The target is the putative hemin import ATP-binding protein HrtA from Lactobacillales.

Target sequence: MEILHLKNLVKSYPDGNQEREIIADLNLKLKQGEVVAVVGPSGSGKSTFLSMAGLLITPNAGEIQIKGTNTSSLNDEEKTLFRKEHIGYIFQGSHLIPYLKVKEQLQIIQSLSDYQNNKEIDKLLLDLGISHRAEAYPEALSGGEKQRVAIARAFINHPSLILADEPTANLDESLGREIIDMIRRQVKARDTAAIVVTHDTSLLSLMDRVYRLNQGQLEEMQV

Starting minibinder sequence: QRFFISESDIDELFEEAAALFKEIKEMEENGSDKEAIRKAQKELIKLLARIMKKSMGNESAKQRLKQLLEEMKEEDPDGEVYEDIRILLAF

Backbone model:
Amino acid sequence: MEILHLKNLVKSYPDGNQEREIIADLNLKLKQGEVVAVVGPSGSGKSTFLSMAGLLITPNAGEIQIKGTNTSSLNDEEKTLFRKEHIGYIFQGSHLIPYLKVKEQLQIIQSLSDYQNNKEIDKLLLDLGISHRAEAYPEALSGGEKQRVAIARAFINHPSLILADEPTANLDESLGREIIDMIRRQVKARDTAAIVVTHDTSLLSLMDRVYRLNQGQLEEMQV
Amino acid sequence: QRFFISESDIDELFEEAAALFKEIKEMEENGSDKEAIRKAQKELIKLLARIMKKSMGNESAKQRLKQLLEEMKEEDPDGEVYEDIRILLAF
């Protein structure tokens, strides 16, 4: 089952009197159960790529299909609803709200969809090995525990696509591999696929496929 | 005349959010109970989420929310939370 199809994407930004093409004819297909990595140096366009795949910015050309929907046909309101329903995002920092307990981090996300199911929250926290922290505030959590909450937050609304932006950048290697393995297990157990943007080559052996973002295009790497 | 009920509702939510933010600042200055402050902060977060949900498909409202969050970020020493809210609510 195809989850994501990026077709001939182009994205340019003004640069003085000219346009600078950050993404130049970018293509990607992602199937259910796949976790793929995208690597590349700082400034290679990884953030632009993720923002387009997450429907946060619109490409200048090309199409983005998610779960069979051509998102180019959606207006801004429809895209916002589509993101909330289909896309989960895992950021470099956990970005936990300090005033909310762990379980409340997930409840607030459910509320954006007029939905509340505490049993699903409890099960997800258990699956991620942090159910004992459900009533804790972020200040009591380790970095790894914070990132597990961020993973739970990304999955709670049953997304089709997970986008992870340097999800292990602030963690040591062994903890980072645990975080990626948790993302993999959730993706493999669901109707989901994931893209992990990272510069950490120690994580690549955990990925189903690896791409390098080079001159605005994705090139599959041999692992 | 009443077809703009959702816009009228969102104006009230914006006013309520601004008022609650001011109330929280006053509670902090007056040394109010920390649990009372935390409860009010949670209510503000929920209110901002409701504003976000109702601002979908309304570019003017989305710009108002972005501006409000930036103002809250600038007026609060712990204001990074408002940037985190903006990010999490998918701007």

All structures and outcomes here are computed, with each effect inferred by comparing predicted interfaces rather than measured.

## Trial 1: Met56 and Asp76

What happens with glutamate in place of the binder's Met56 and methionine in place of Asp76?

Predicted binding is essentially unchanged, so the starting sequence remains the working design. Met56 rests against the target's Thr80, Leu81 and Lys84. Glutamate keeps Leu81 and forms a salt bridge with Lys84, perhaps offsetting the lost packing. Position 76 makes no lasting contact either way.

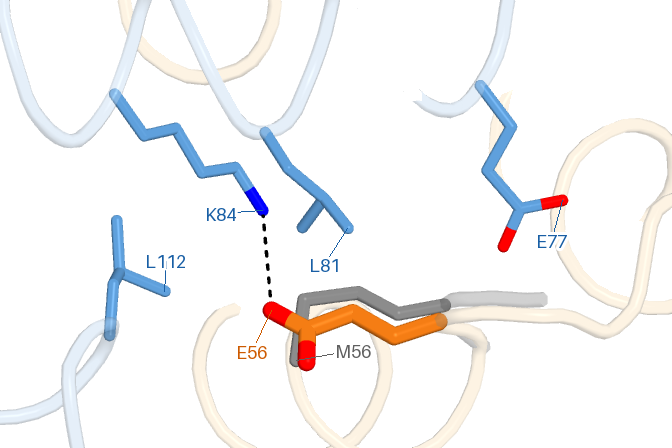
Glutamate (orange) in place of Met56 (gray, old binder overlaid on the new pose), near the target's Glu77, Leu81 and Lys84 (blue). These views use one predicted model apiece and draw its polar contacts as dashes; the discussion ignores those that don't recur across predictions.

## Trial 2: Arg38 and Met52

How does the binder fare with asparagine in place of both Arg38 and Met52?

It ranks lower, and both swaps are dropped. Arg38 lies against the target's Tyr137, whereas the shorter asparagine meets Tyr99, and binder Lys42 also loses its hydrogen bond to Tyr137. Position 52 only grazes the target's Lys84 in both versions. A looser hold on Tyr137 may be the cost, though neither swap is tested alone.

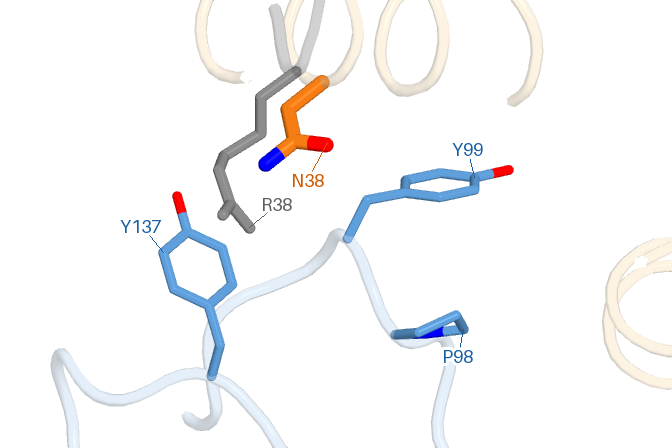
Asparagine in place of Arg38, with the target's Tyr99 and Tyr137.

## Trial 3: Lys53 and Asp76

What about methionine in place of Lys53, with glutamate in place of Asp76?

Predicted affinity decreases, and the working design stands. Methionine preserves the lysine's packing on the target's Leu112 but, being uncharged, cannot keep its salt bridge with Asp114. Since position 76 still has no steady partner, the missing charge is the likelier cause.

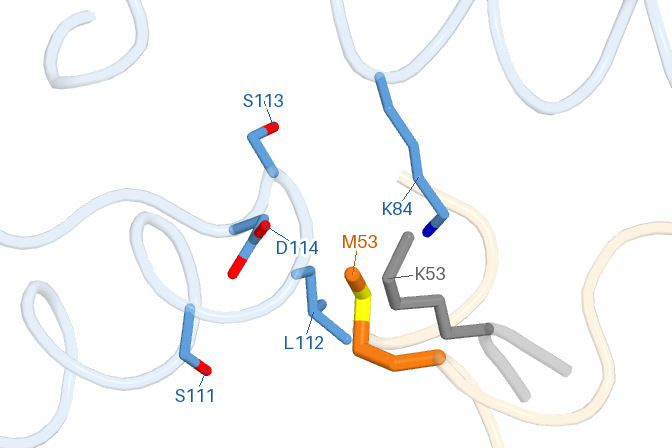
Methionine in place of Lys53, beside the target's Leu112 and Asp114.

## Trial 4: Ala90

What does isoleucine in place of Ala90 do?

The design ranks about level, and alanine stays. Its backbone hydrogen bond to the target's Arg83 gives way to isoleucine packing on the target's Tyr89 and Phe91. Elsewhere, binder Lys62 gains a salt bridge while binder Asp84 loses a hydrogen bond, so gains and losses may cancel.

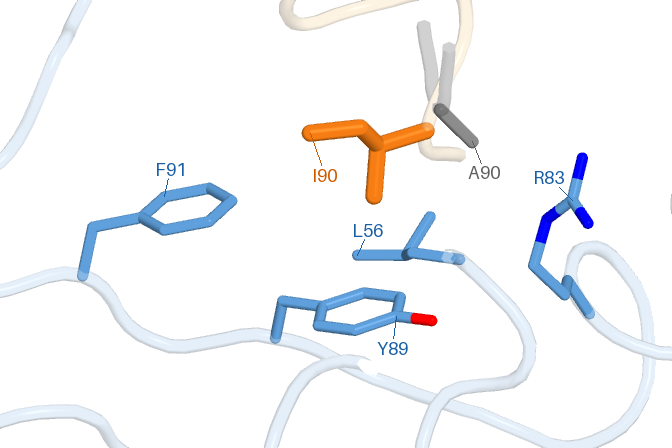
Isoleucine in place of Ala90, near the target's Arg83, Tyr89 and Phe91.

## Trial 5: Leu88

How does the interface respond to phenylalanine in place of Leu88?

Predicted binding holds steady, and the swap is not kept. From the binder's fourth helix, leucine touches the target's Ile97 and Arg153. The larger ring also reaches Ile108 and Ile109, so this mostly hydrophobic patch seems to accept extra bulk without rewarding it.

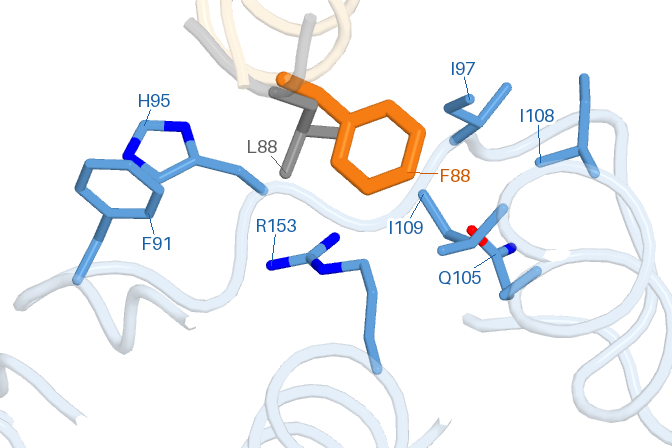
Phenylalanine in place of Leu88, among the target's Ile97, Ile108, Ile109 and Arg153.

## Trial 6: Lys42 and Phe91

What follows from methionine in place of Lys42 and arginine in place of the binder's Phe91?

Predicted binding is sharply reduced, and the pair is discarded. Lys42 forms a salt bridge with the target's Glu104 and a hydrogen bond to Tyr137, neither of which methionine can reproduce. The binder's terminal Phe91 only brushes the target's Leu56. The variant has no reliable modelled pose, so its contacts cannot show which swap is responsible.

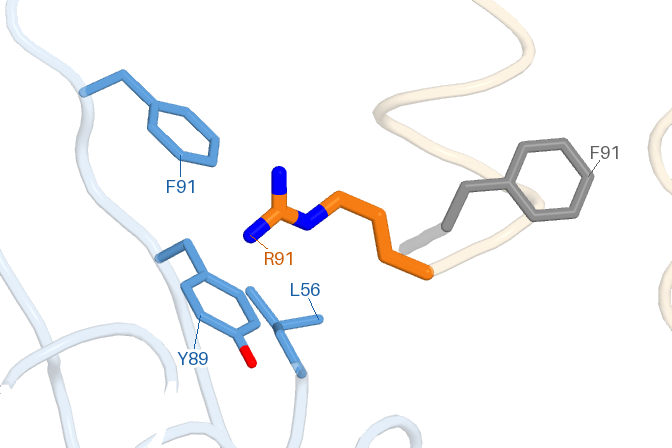
Arginine in place of the binder's Phe91, with the target's Leu56, Tyr89 and Phe91.

## Trial 7: Met52 and Leu88

What is the effect of aspartate in place of Met52 and valine in place of Leu88?

Predicted affinity hardly moves, and neither swap is adopted. Aspartate turns a glancing contact with the target's Lys84 into a salt bridge, while valine retains leucine's partners, Ile97 and Arg153. Position 88 appears tolerant of different hydrophobic sizes.

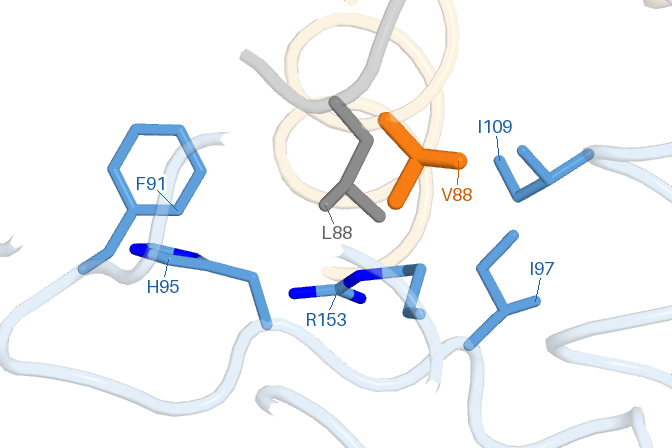
Valine in place of Leu88, facing the target's Ile97 and Arg153.

## Trial 8: Glu80

What comes of threonine in place of Glu80?

The swap is predicted to improve binding, and this becomes the working design. Glutamate has no consistent partner, whereas threonine, in the fourth helix, sits against the target's Pro98. The pose shifts: binder Val81 leaves the target's Pro98 and Tyr99, while binder Asp84 settles against Ile97 and hydrogen-bonds to Tyr99. A compact, uncharged side chain probably suits the nonpolar proline ring and lets the helix seat better.

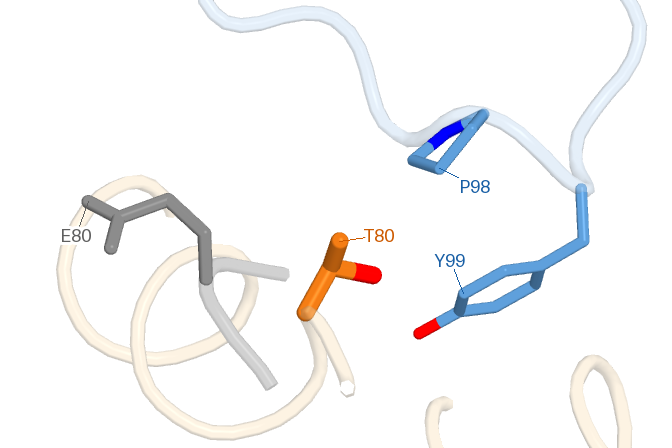
Threonine in place of Glu80, by the target's Pro98 and Tyr99.

## Trial 9: Ala49

And lysine in place of Ala49?

The design ranks far lower, so alanine remains. In the second helix, Ala49 just skims the target's Leu112. Lysine reaches the target's Ser111 and hydrogen-bonds to it, but binder Thr80 loses Pro98 and binder Asp84 loses Tyr99. The long, charged side chain may disturb the fit across the interface.

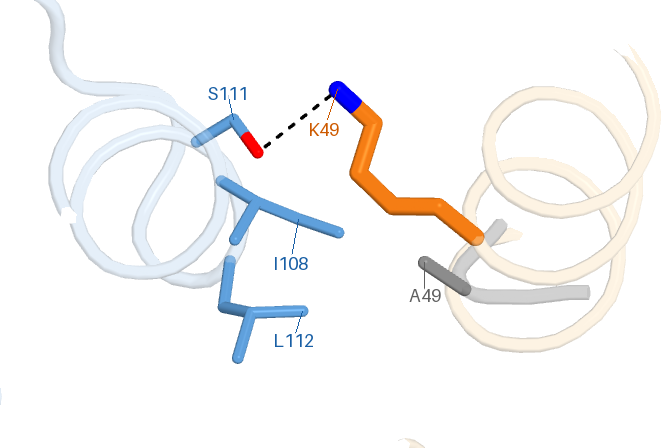
Lysine in place of Ala49, near the target's Ser111 and Leu112.

## Trial 10: Arg38 and Gly57

Where does the design land with aspartate in place of Arg38 and lysine in place of Gly57?

Predicted binding is reduced, and both swaps are set aside. Arg38 now spans the target's Tyr99 and Tyr137 and pairs with Glu139. Aspartate keeps only Tyr99 and brings a negative charge toward that glutamate. Lys57 adds packing on the target's Glu77 and Leu81, where glycine has little contact. As with asparagine, losing the long arginine is a plausible but unisolated cause.

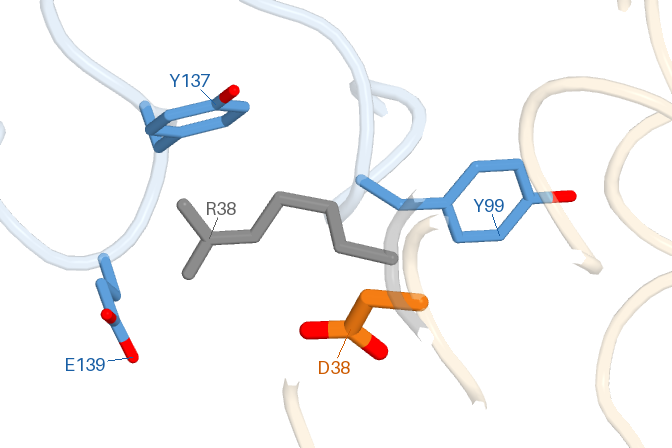
Aspartate in place of Arg38, with the target's Tyr99, Tyr137 and Glu139.

## Trial 11: Lys42 and Ile87

What results from glutamine in place of Lys42 and histidine in place of Ile87?

Predicted affinity decreases steeply, leaving the working design as it is. Glutamine hydrogen-bonds to the target's Tyr99 backbone but gives up the lysine's links to Leu100, Glu104 and Tyr137. Histidine keeps isoleucine's contact with the target's Phe91 and loses His95. Either swap could contribute, although this is another large drop with position 42 uncharged.

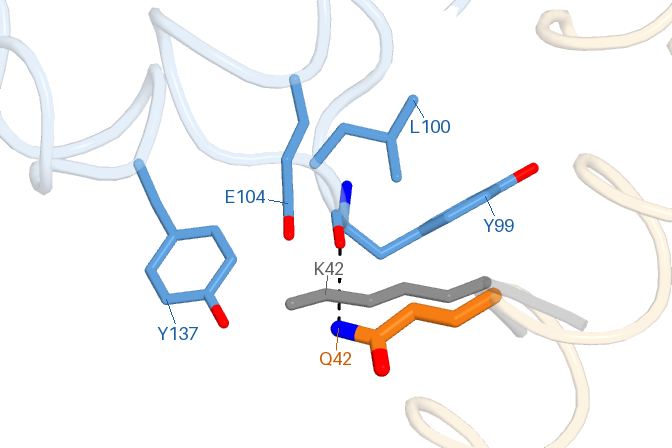
Glutamine in place of Lys42, amid the target's Tyr99, Leu100, Glu104 and Tyr137.

## Trial 12: Phe91

What happens with isoleucine in place of the binder's Phe91?

This swap is predicted to impair binding severely and is not kept. In the working design, the ring nestles against the target's Tyr89, Phe91, Ile109 and Arg153, and its backbone hydrogen-bonds to Lys84. Isoleucine holds no stable contact, and the pose moves. Hydrophobicity alone seems insufficient here, perhaps because the site needs a broad, flat ring.

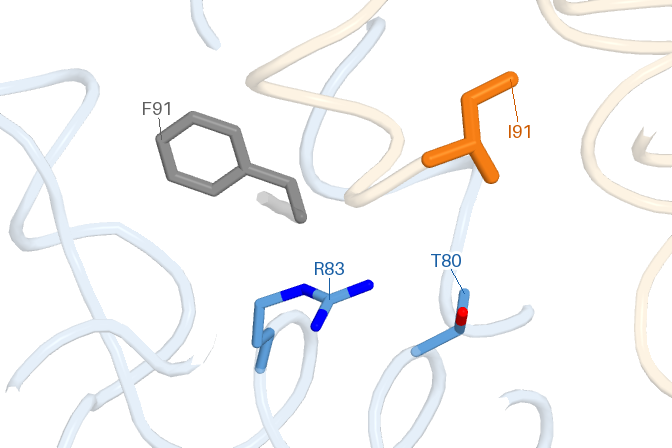
Isoleucine in place of the binder's Phe91, with the old binder overlaid on the new pose and the target's Thr80 and Arg83 shown.

## Trial 13: Met56 and Leu89

How do leucine in place of Met56 and lysine in place of Leu89 perform?

Predicted binding is improved, and both swaps enter the working design. Leucine, in a binder loop, keeps the target's Thr80 and Leu81 and trades Lys84 for Glu77. Position 89 has no steady contact before or after. Leucine may fit this helical surface better, or lysine may suit an exposed position; the contacts do not settle it.

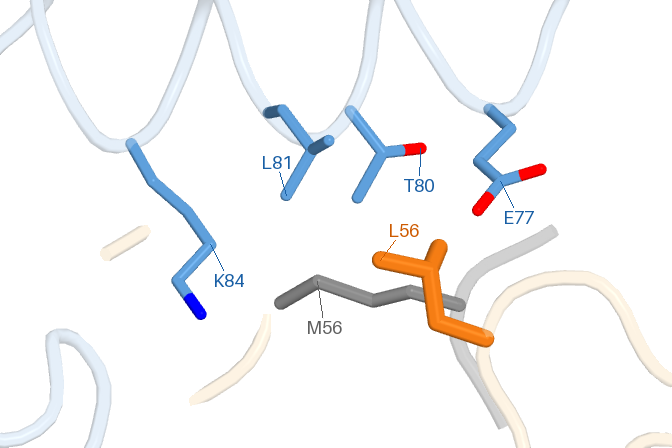
Leucine in place of Met56, with the target's Glu77, Thr80, Leu81 and Lys84.

## Trial 14: Glu35 and Lys42

What about aspartate in place of Glu35 and arginine in place of Lys42?

The ranking is about the same, so neither is carried forward. Position 35 loses only a faint touch on the target's Tyr137. Arginine drops the lysine's contacts with Tyr99 and Tyr137 but retains Leu100 and the Glu104 salt bridge, suggesting that positive charge matters most here.

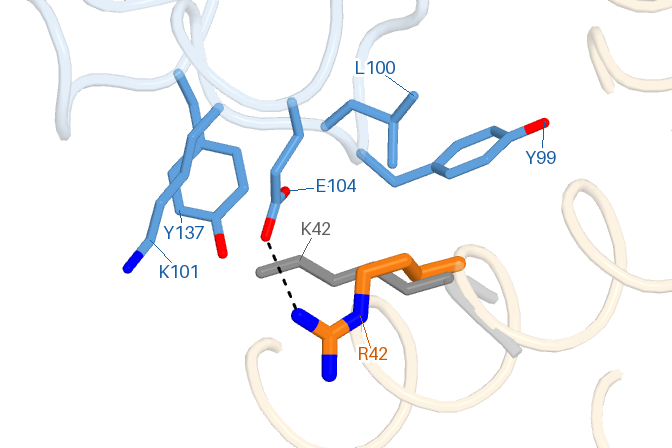
Arginine in place of Lys42, near the target's Leu100 and Glu104.

## Trial 15: Asp9 and Lys53

What is the outcome with glutamate in place of Asp9 and arginine in place of Lys53?

Predicted binding is effectively unchanged, and the working design stays. Position 9 has no regular target contact. Arginine loses the lysine's hydrogen bond to the target's Ser111 backbone but keeps Leu112 and the Asp114 salt bridge, which fits a preference for positive charge.

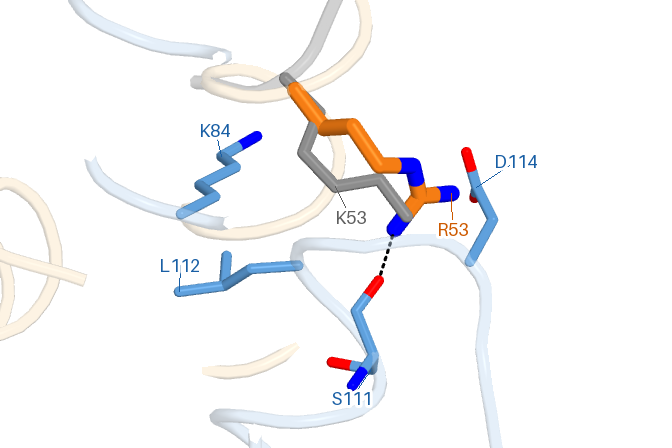
Arginine in place of Lys53, beside the target's Ser111, Leu112 and Asp114.

## The final design

The best design comes from trial 13 and carries threonine in place of Glu80, leucine in place of Met56 and lysine in place of Leu89. It ranks far higher than the start, with a confidently predicted interface.

Final sequence: QRFFISESDIDELFEEAAALFKEIKEMEENGSDKEAIRKAQKELIKLLARIMKKSLGNESAKQRLKQLLEEMKEEDPDGTVYEDIRILKAF

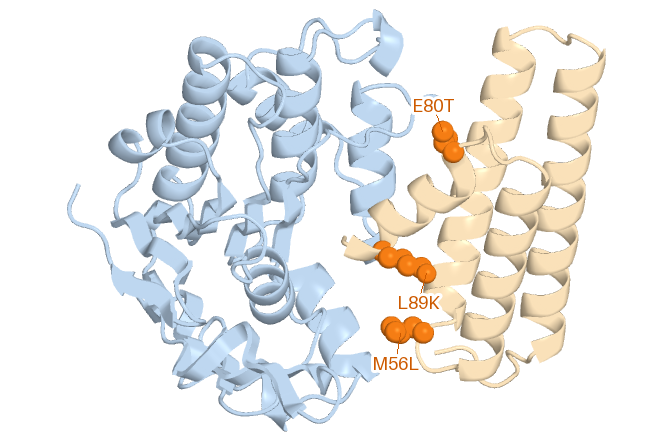
The final complex, with the target pale blue, the binder pale orange and the changed side chains as orange spheres.

## What does HrtA want from a binder?

Along the binder's second helix, the predictions favor long, positive side chains at 38, 42 and 53, facing the target's Glu139, Glu104 and Asp114, although these positions are tested only in paired swaps. They also favor a small residue at 49 and, tentatively, leucine at loop position 56.

On the fourth helix and tail, they favor compact threonine at 80 against the target's Pro98, a hydrophobic residue of flexible size at 88, and phenylalanine at 91. Binder Asp84 and Ile87 complete this modelled surface. The changes to avoid are removing those positive charges, putting lysine at 49 and giving up the terminal aromatic ring.